Antibody edits against a bacterial BolA family protein

The target was a bacterial transcriptional regulator of the BolA protein family.

Target sequence: MAMTIEEIEQFIITAVPDAKIEVTDMGGDGEHYSAVVTAASFKGLSRLAQHRLVYDAFGGRMGEELHALKLTTRIAE

Starting antibody Fv, with VH and VL each numbered sequentially: VH: QVQLVQSGAEVKKPGSSVKVSCKASGGTFDFASSGWVRQAPGQGLEWVGSVFLLSDSTNYARKFQGRVTITADKSSNIAYMELTSLRFEDTAVYYCARDNGGYGSDDDDDDDDWMDVWGQGTTVTVSS VL: QSALTQPPSASGSPGQSVTISCTGTYNKDDGYLFQSWYQQHAGKVPKLMIFEENNRPSGVPDRFSGSKSGNTASLTVSGLQAEDEADYYCSSLDIPRGRWVFGGGTKLTVL

All structures and changes in binding described here were computed, and none was checked by measurement.

The first variant made the VL edit D29K in CDR-L1, where Asp29 grazed target His32 and Ala68. Predicted binding was essentially unchanged, and the starting design remained the parent. Lys29 made only glancing contact with target His32 and His67, so charge probably mattered little at this edge of the interface.

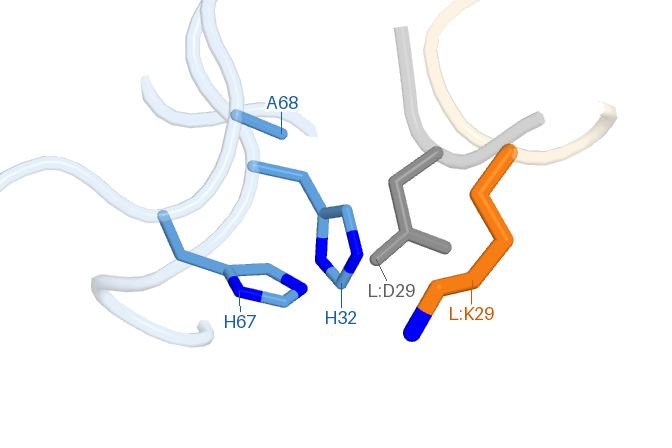
VL D29K near target His32, His67 and Ala68, with the old side chain in gray, the new one in orange and target residues in blue. Dashes in these pictures mark polar contacts in a single prediction; the description keeps to bonds found in a majority of the models.

The next variant combined VL Y32E and F34Y. Tyr32 had packed against target His51, while Phe34 had no steady contact. The pair was computed to be favorable and became the parent. Glu32 hydrogen-bonded to target His51 and lay against Tyr55, and Tyr34 reached target Leu48. Nearby, VL Asp29 gained a hydrogen bond and packing with target His32, and VL Asp30 met target Leu69. A polar partner for the histidine and more cover for the leucine could each have helped, but neither edit was tried alone.

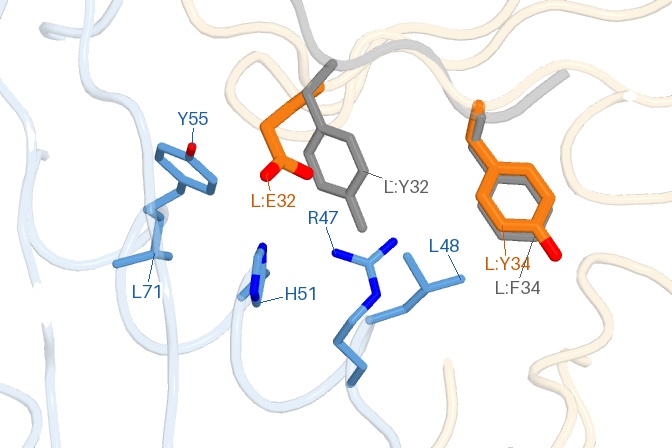
VL Y32E and F34Y with target Arg47, Leu48, His51, Tyr55 and Leu71.

VL G31D replaced a glycine that had no steady contact with the target. It was predicted to strengthen binding and was carried forward. Asp31 made no steady contact either, but VL Glu32 now packed on target His51, while VL Asp29 and Asp30 lost packing on target His32, Ala68 and Leu69. Replacing a flexible glycine may have settled the loop, although the contacts leave the cause open.

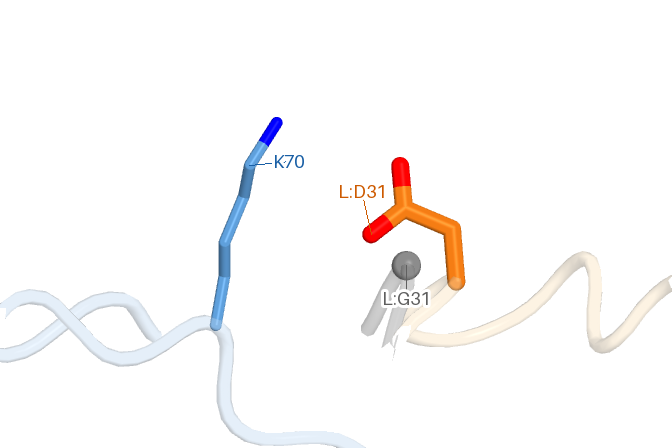
VL G31D with target Lys70.

In CDR-L3, VL L93D changed a leucine that had no lasting target contact in this parent. Predicted binding was reduced, and the edit was dropped. Asp93 formed a salt bridge with target Arg52, and CDR-H3 gained contacts at target Ser46 and Arg47. However, VL Glu32 lost its salt bridge to Arg47, and VH Ser57 lost packing on target Asp56. Placing a charge near the nonpolar target Leu48 may have cost more than the new ion pair returned.

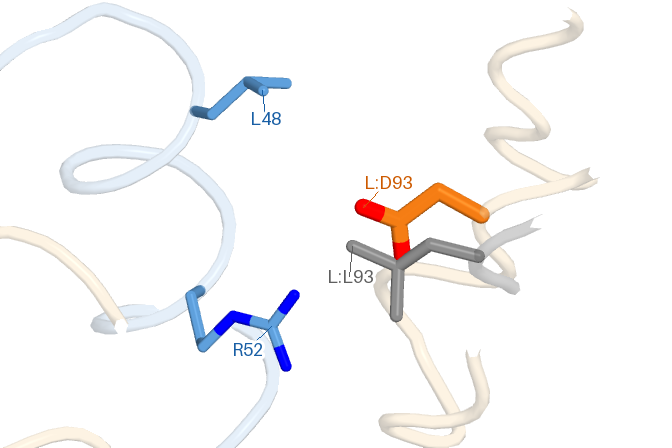
VL L93D with target Leu48 and Arg52.

VH L54Y and G102V were tried together. Leu54, in CDR-H2, had packed on target Leu45 and Leu53, and Gly102 had brushed target Gly44 and Ser46. This variant was less likely to bind, by the model, so the parent stayed. Tyr54 lay on target Leu45 and Ala49 rather than Leu53, and Val102 made no steady contact. VH Ser57 lost packing on target Asp56, while VL Arg97 gained a hydrogen bond to the backbone of target His67. Either the larger ring or the loss of glycine's flexibility could have been responsible.

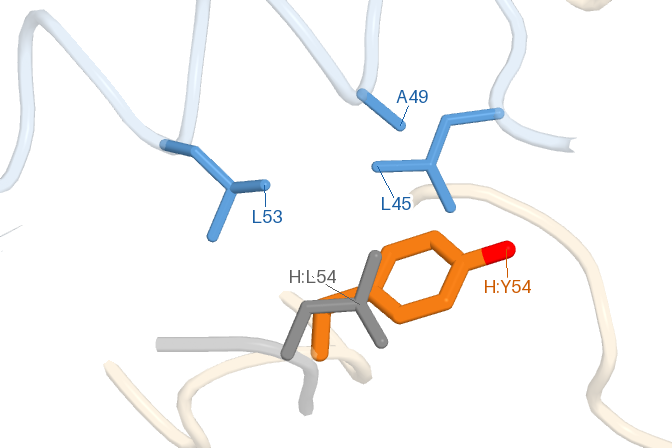
VH L54Y with target Leu45, Ala49 and Leu53.

Another pair was VH F52D and D111Y. Phe52 had rested on target Ala49, Arg52 and Leu53, whereas Asp111 only skimmed target Ser46. The combination was computed to be strongly unfavorable and was rejected. Asp52 formed a salt bridge with target Arg52 but sat close to the like charge of target Asp56, and Tyr111 had no steady contact. New contacts from CDR-L3 to target Leu48 and Arg52 did not compensate. Lost aromatic packing and charge repulsion were plausible causes, though the second edit may have contributed.

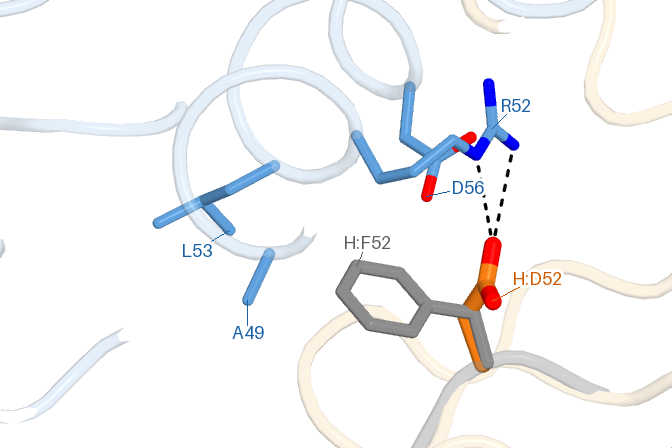
VH F52D with target Ala49, Arg52, Leu53 and Asp56.

VH D107E and D112E lengthened two acidic CDR-H3 residues, neither in steady contact with the target. Predicted binding stayed about level, and the parent was retained. The glutamates also stayed clear of the target, although VH Phe52 lost its packing on target Leu53. Keeping the same charge away from the interface presumably changed little.

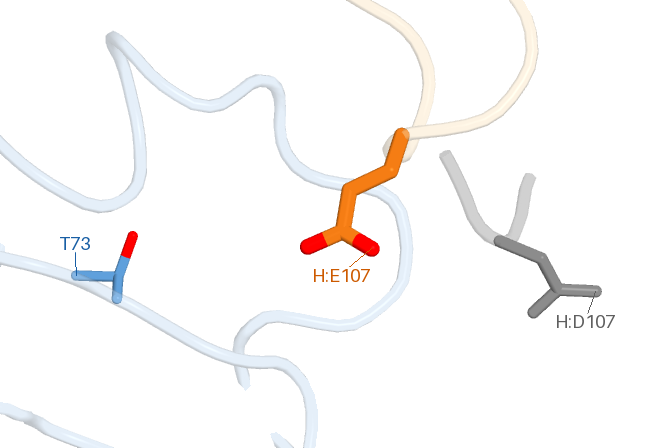
VH D107E with target Thr73, the old binder laid onto the new pose.

In the same loop, VH Y103M replaced a tyrosine with no steady target contact in the parent. The edit was computed to be neutral and was not kept. Met103 only brushed target Ser46, apparently too little to make a difference.

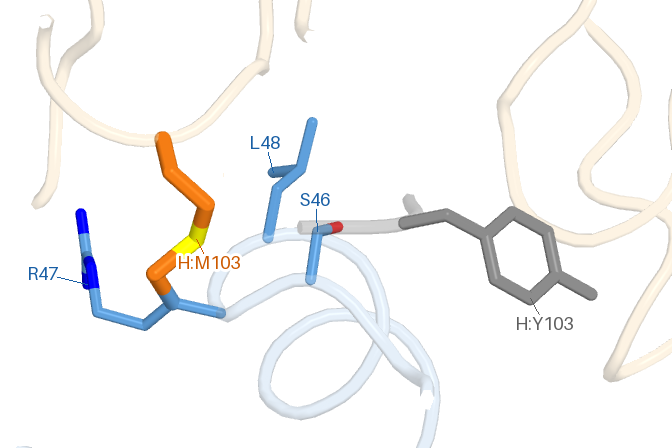
VH Y103M with target Ser46, Arg47 and Leu48, the old binder laid onto the new pose.

VH F52E, made alone, replaced the ring lying on target Ala49, Arg52 and Leu53. It was predicted to weaken binding greatly and was discarded. The complex could not be placed with confidence, so no new contacts could be read. Because this edit was isolated, it supported the inference that an acid is a poor substitute for phenylalanine on this partly nonpolar patch.

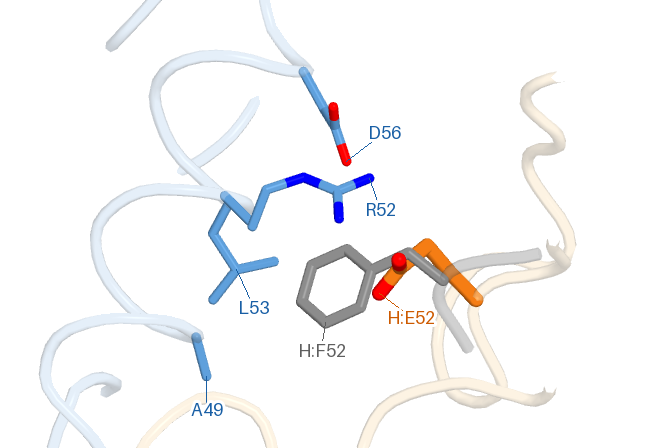
VH F52E with target Ala49, Arg52, Leu53 and Asp56, the variant laid onto the earlier design's pose.

VH S55E was paired with VL R97Y. Ser55 had hydrogen-bonded to and packed against target Asp56, and Arg97 had lightly touched target Met62, Gly63 and His67. Predicted binding fell sharply, and the parent stood. Again no reliable binding geometry emerged. Glutamate would replace a hydrogen-bond donor with a negative charge beside target Asp56, a likely penalty, but its effect could not be separated from that of the VL edit.

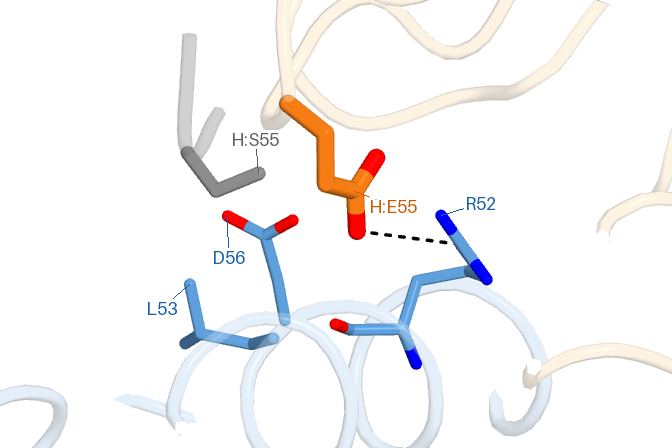
VH S55E with target Arg52, Leu53 and Asp56.

VH N59L altered a CDR-H2 asparagine that just reached target Arg52. By the model, the variant was much less likely to bind, and it was set aside. Leu59 had no steady contact, VL Ile95 lost packing on target Arg52, and VL Glu32 lost its salt bridge to target Arg47. The asparagine may have supported neighboring loops, but its own faint contact did not explain so large a change.

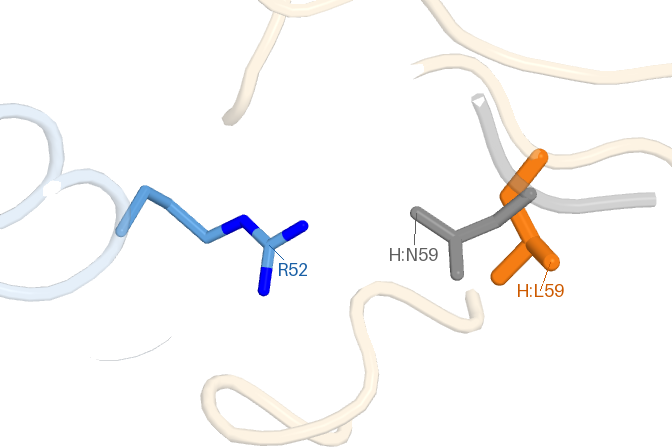
VH N59L with target Arg52.

VH D112E was then tested by itself, at a position with no steady target contact. Predicted binding was about the same, leaving the parent in place. Glu112 remained off the target. VL Ile95 lost packing on target Arg52 here too, which suggested that this loss alone did not account for the N59L result.

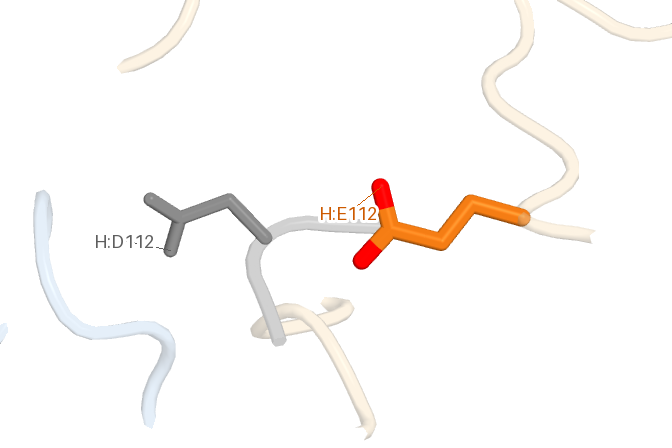
VH D112E, the old binder laid onto the new pose, with no target residue close enough to draw.

VH D99L and D110Y removed two acids from CDR-H3. Asp99 had grazed target Leu48, and Asp110 had no steady contact. The pair was computed to be unfavorable and was not adopted. Neither new side chain engaged the target, though VL Leu93 gained packing on target Leu48. The contacts offered no clear explanation, and a change in loop shape or charge was only a possibility.

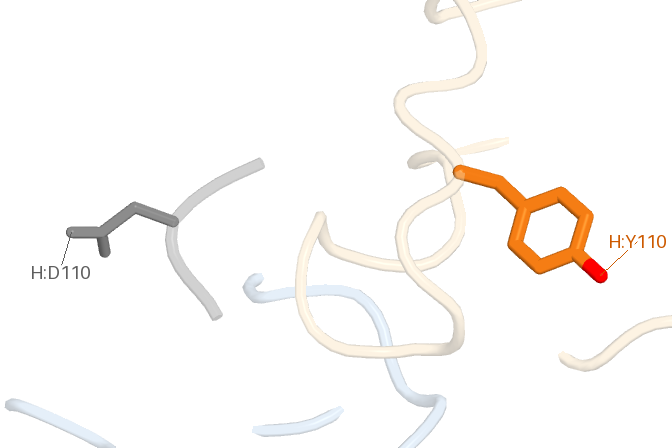
VH D110Y, the old binder laid onto the new pose, with no target residue close enough to draw.

VH F52H put a smaller, polar ring in place of the phenylalanine on target Ala49, Arg52 and Leu53. Predicted binding was greatly reduced, and the parent kept Phe52. The binder shifted on the target, His52 packed against target Asp56 instead, and VH Leu54 lost contact with target Leu45. Taken with the two acidic substitutions, this suggested that the site needed a large hydrophobic face and that a ring alone was insufficient.

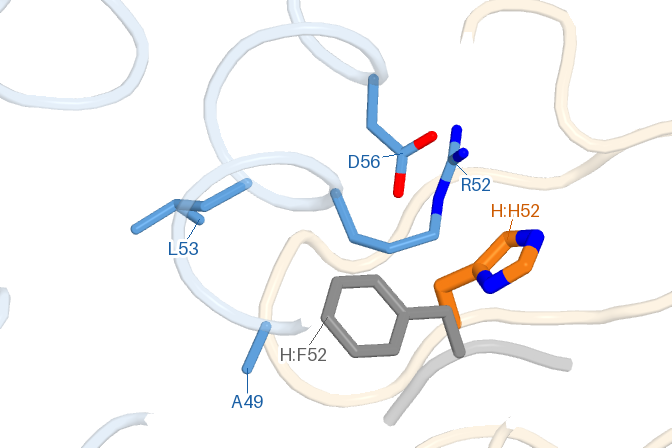
VH F52H with target Ala49, Arg52, Leu53 and Asp56.

VH L54I changed the branching of the side chain packed on target Leu45 and Leu53. The model found it about as likely to bind as the parent, which was retained. Ile54 only skimmed target Leu45 and Ala49. VL Asp29 and Asp30 gained contacts with target His32, Ala68 and Leu69, while VL Pro96 lost packing on target Met62. These gains and losses may have roughly cancelled.

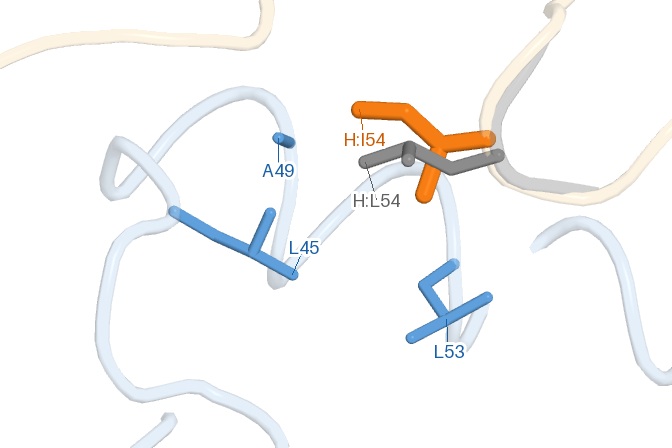
VH L54I with target Leu45, Ala49 and Leu53.

VL I95V shortened a CDR-L3 side chain that packed on target Leu48, Arg52 and Tyr55. Predicted binding was improved, and the variant became the parent. Val95 kept all three contacts, and VL Leu93 now packed on target Leu48 as well. Removing one carbon may have let the loop sit more closely against the helix.

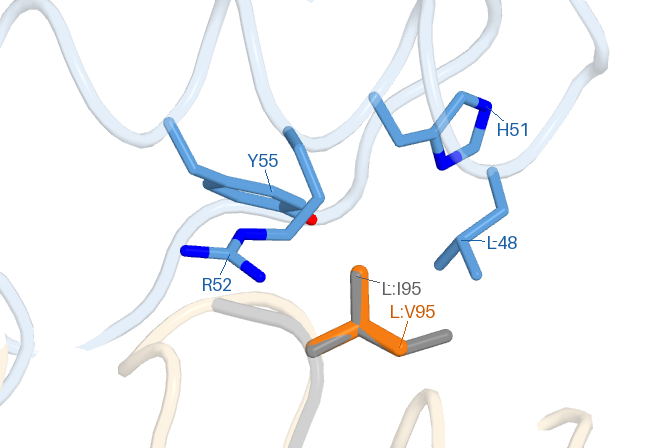
VL I95V with target Leu48, His51, Arg52 and Tyr55.

That variant was the best overall, carrying VL G31D, Y32E, F34Y and I95V with VH unchanged. Its predicted binding was far better than that of the starting design, and its interface was modelled with confidence.

Final sequence: VH: QVQLVQSGAEVKKPGSSVKVSCKASGGTFDFASSGWVRQAPGQGLEWVGSVFLLSDSTNYARKFQGRVTITADKSSNIAYMELTSLRFEDTAVYYCARDNGGYGSDDDDDDDDWMDVWGQGTTVTVSS VL: QSALTQPPSASGSPGQSVTISCTGTYNKDDDELYQSWYQQHAGKVPKLMIFEENNRPSGVPDRFSGSKSGNTASLTVSGLQAEDEADYYCSSLDVPRGRWVFGGGTKLTVL

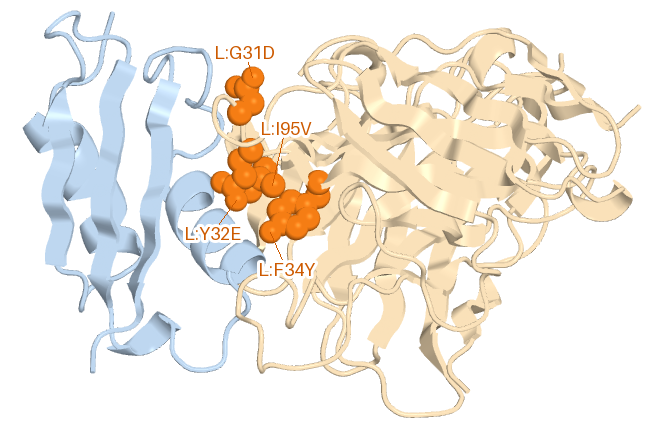
The whole final complex, with the target in pale blue, the binder in pale orange and side chains that differ from the start as orange spheres.

The predictions favored a binder that covers the target helix from Leu48 to Asp56 with nonpolar side chains and a few well-placed hydrogen bonds. VH Phe52 supplied a hydrophobic ring for target Ala49 and Arg52. Target Leu48 was enclosed by VH Trp114 and VL Tyr34, Leu93 and Val95, and the compact valine also joined VL Pro96 on target Tyr55. The small hydroxyl side chains of VH Ser55 and Ser57 bonded to target Asp56, and VL Glu32 bonded to target His51. At the adjoining target loop, VH Tyr103 packed on Leu45 and Ser46, and the backbone of VH Gly101 bonded to Ser46.

The predictions also favored keeping VL Asp31 and VH Asn59, despite their having little direct contact. They argued against polar or charged replacements for VH Phe52, against trading nonpolar side chains for a salt bridge to target Arg52 and, less certainly, against placing an acid beside target Asp56.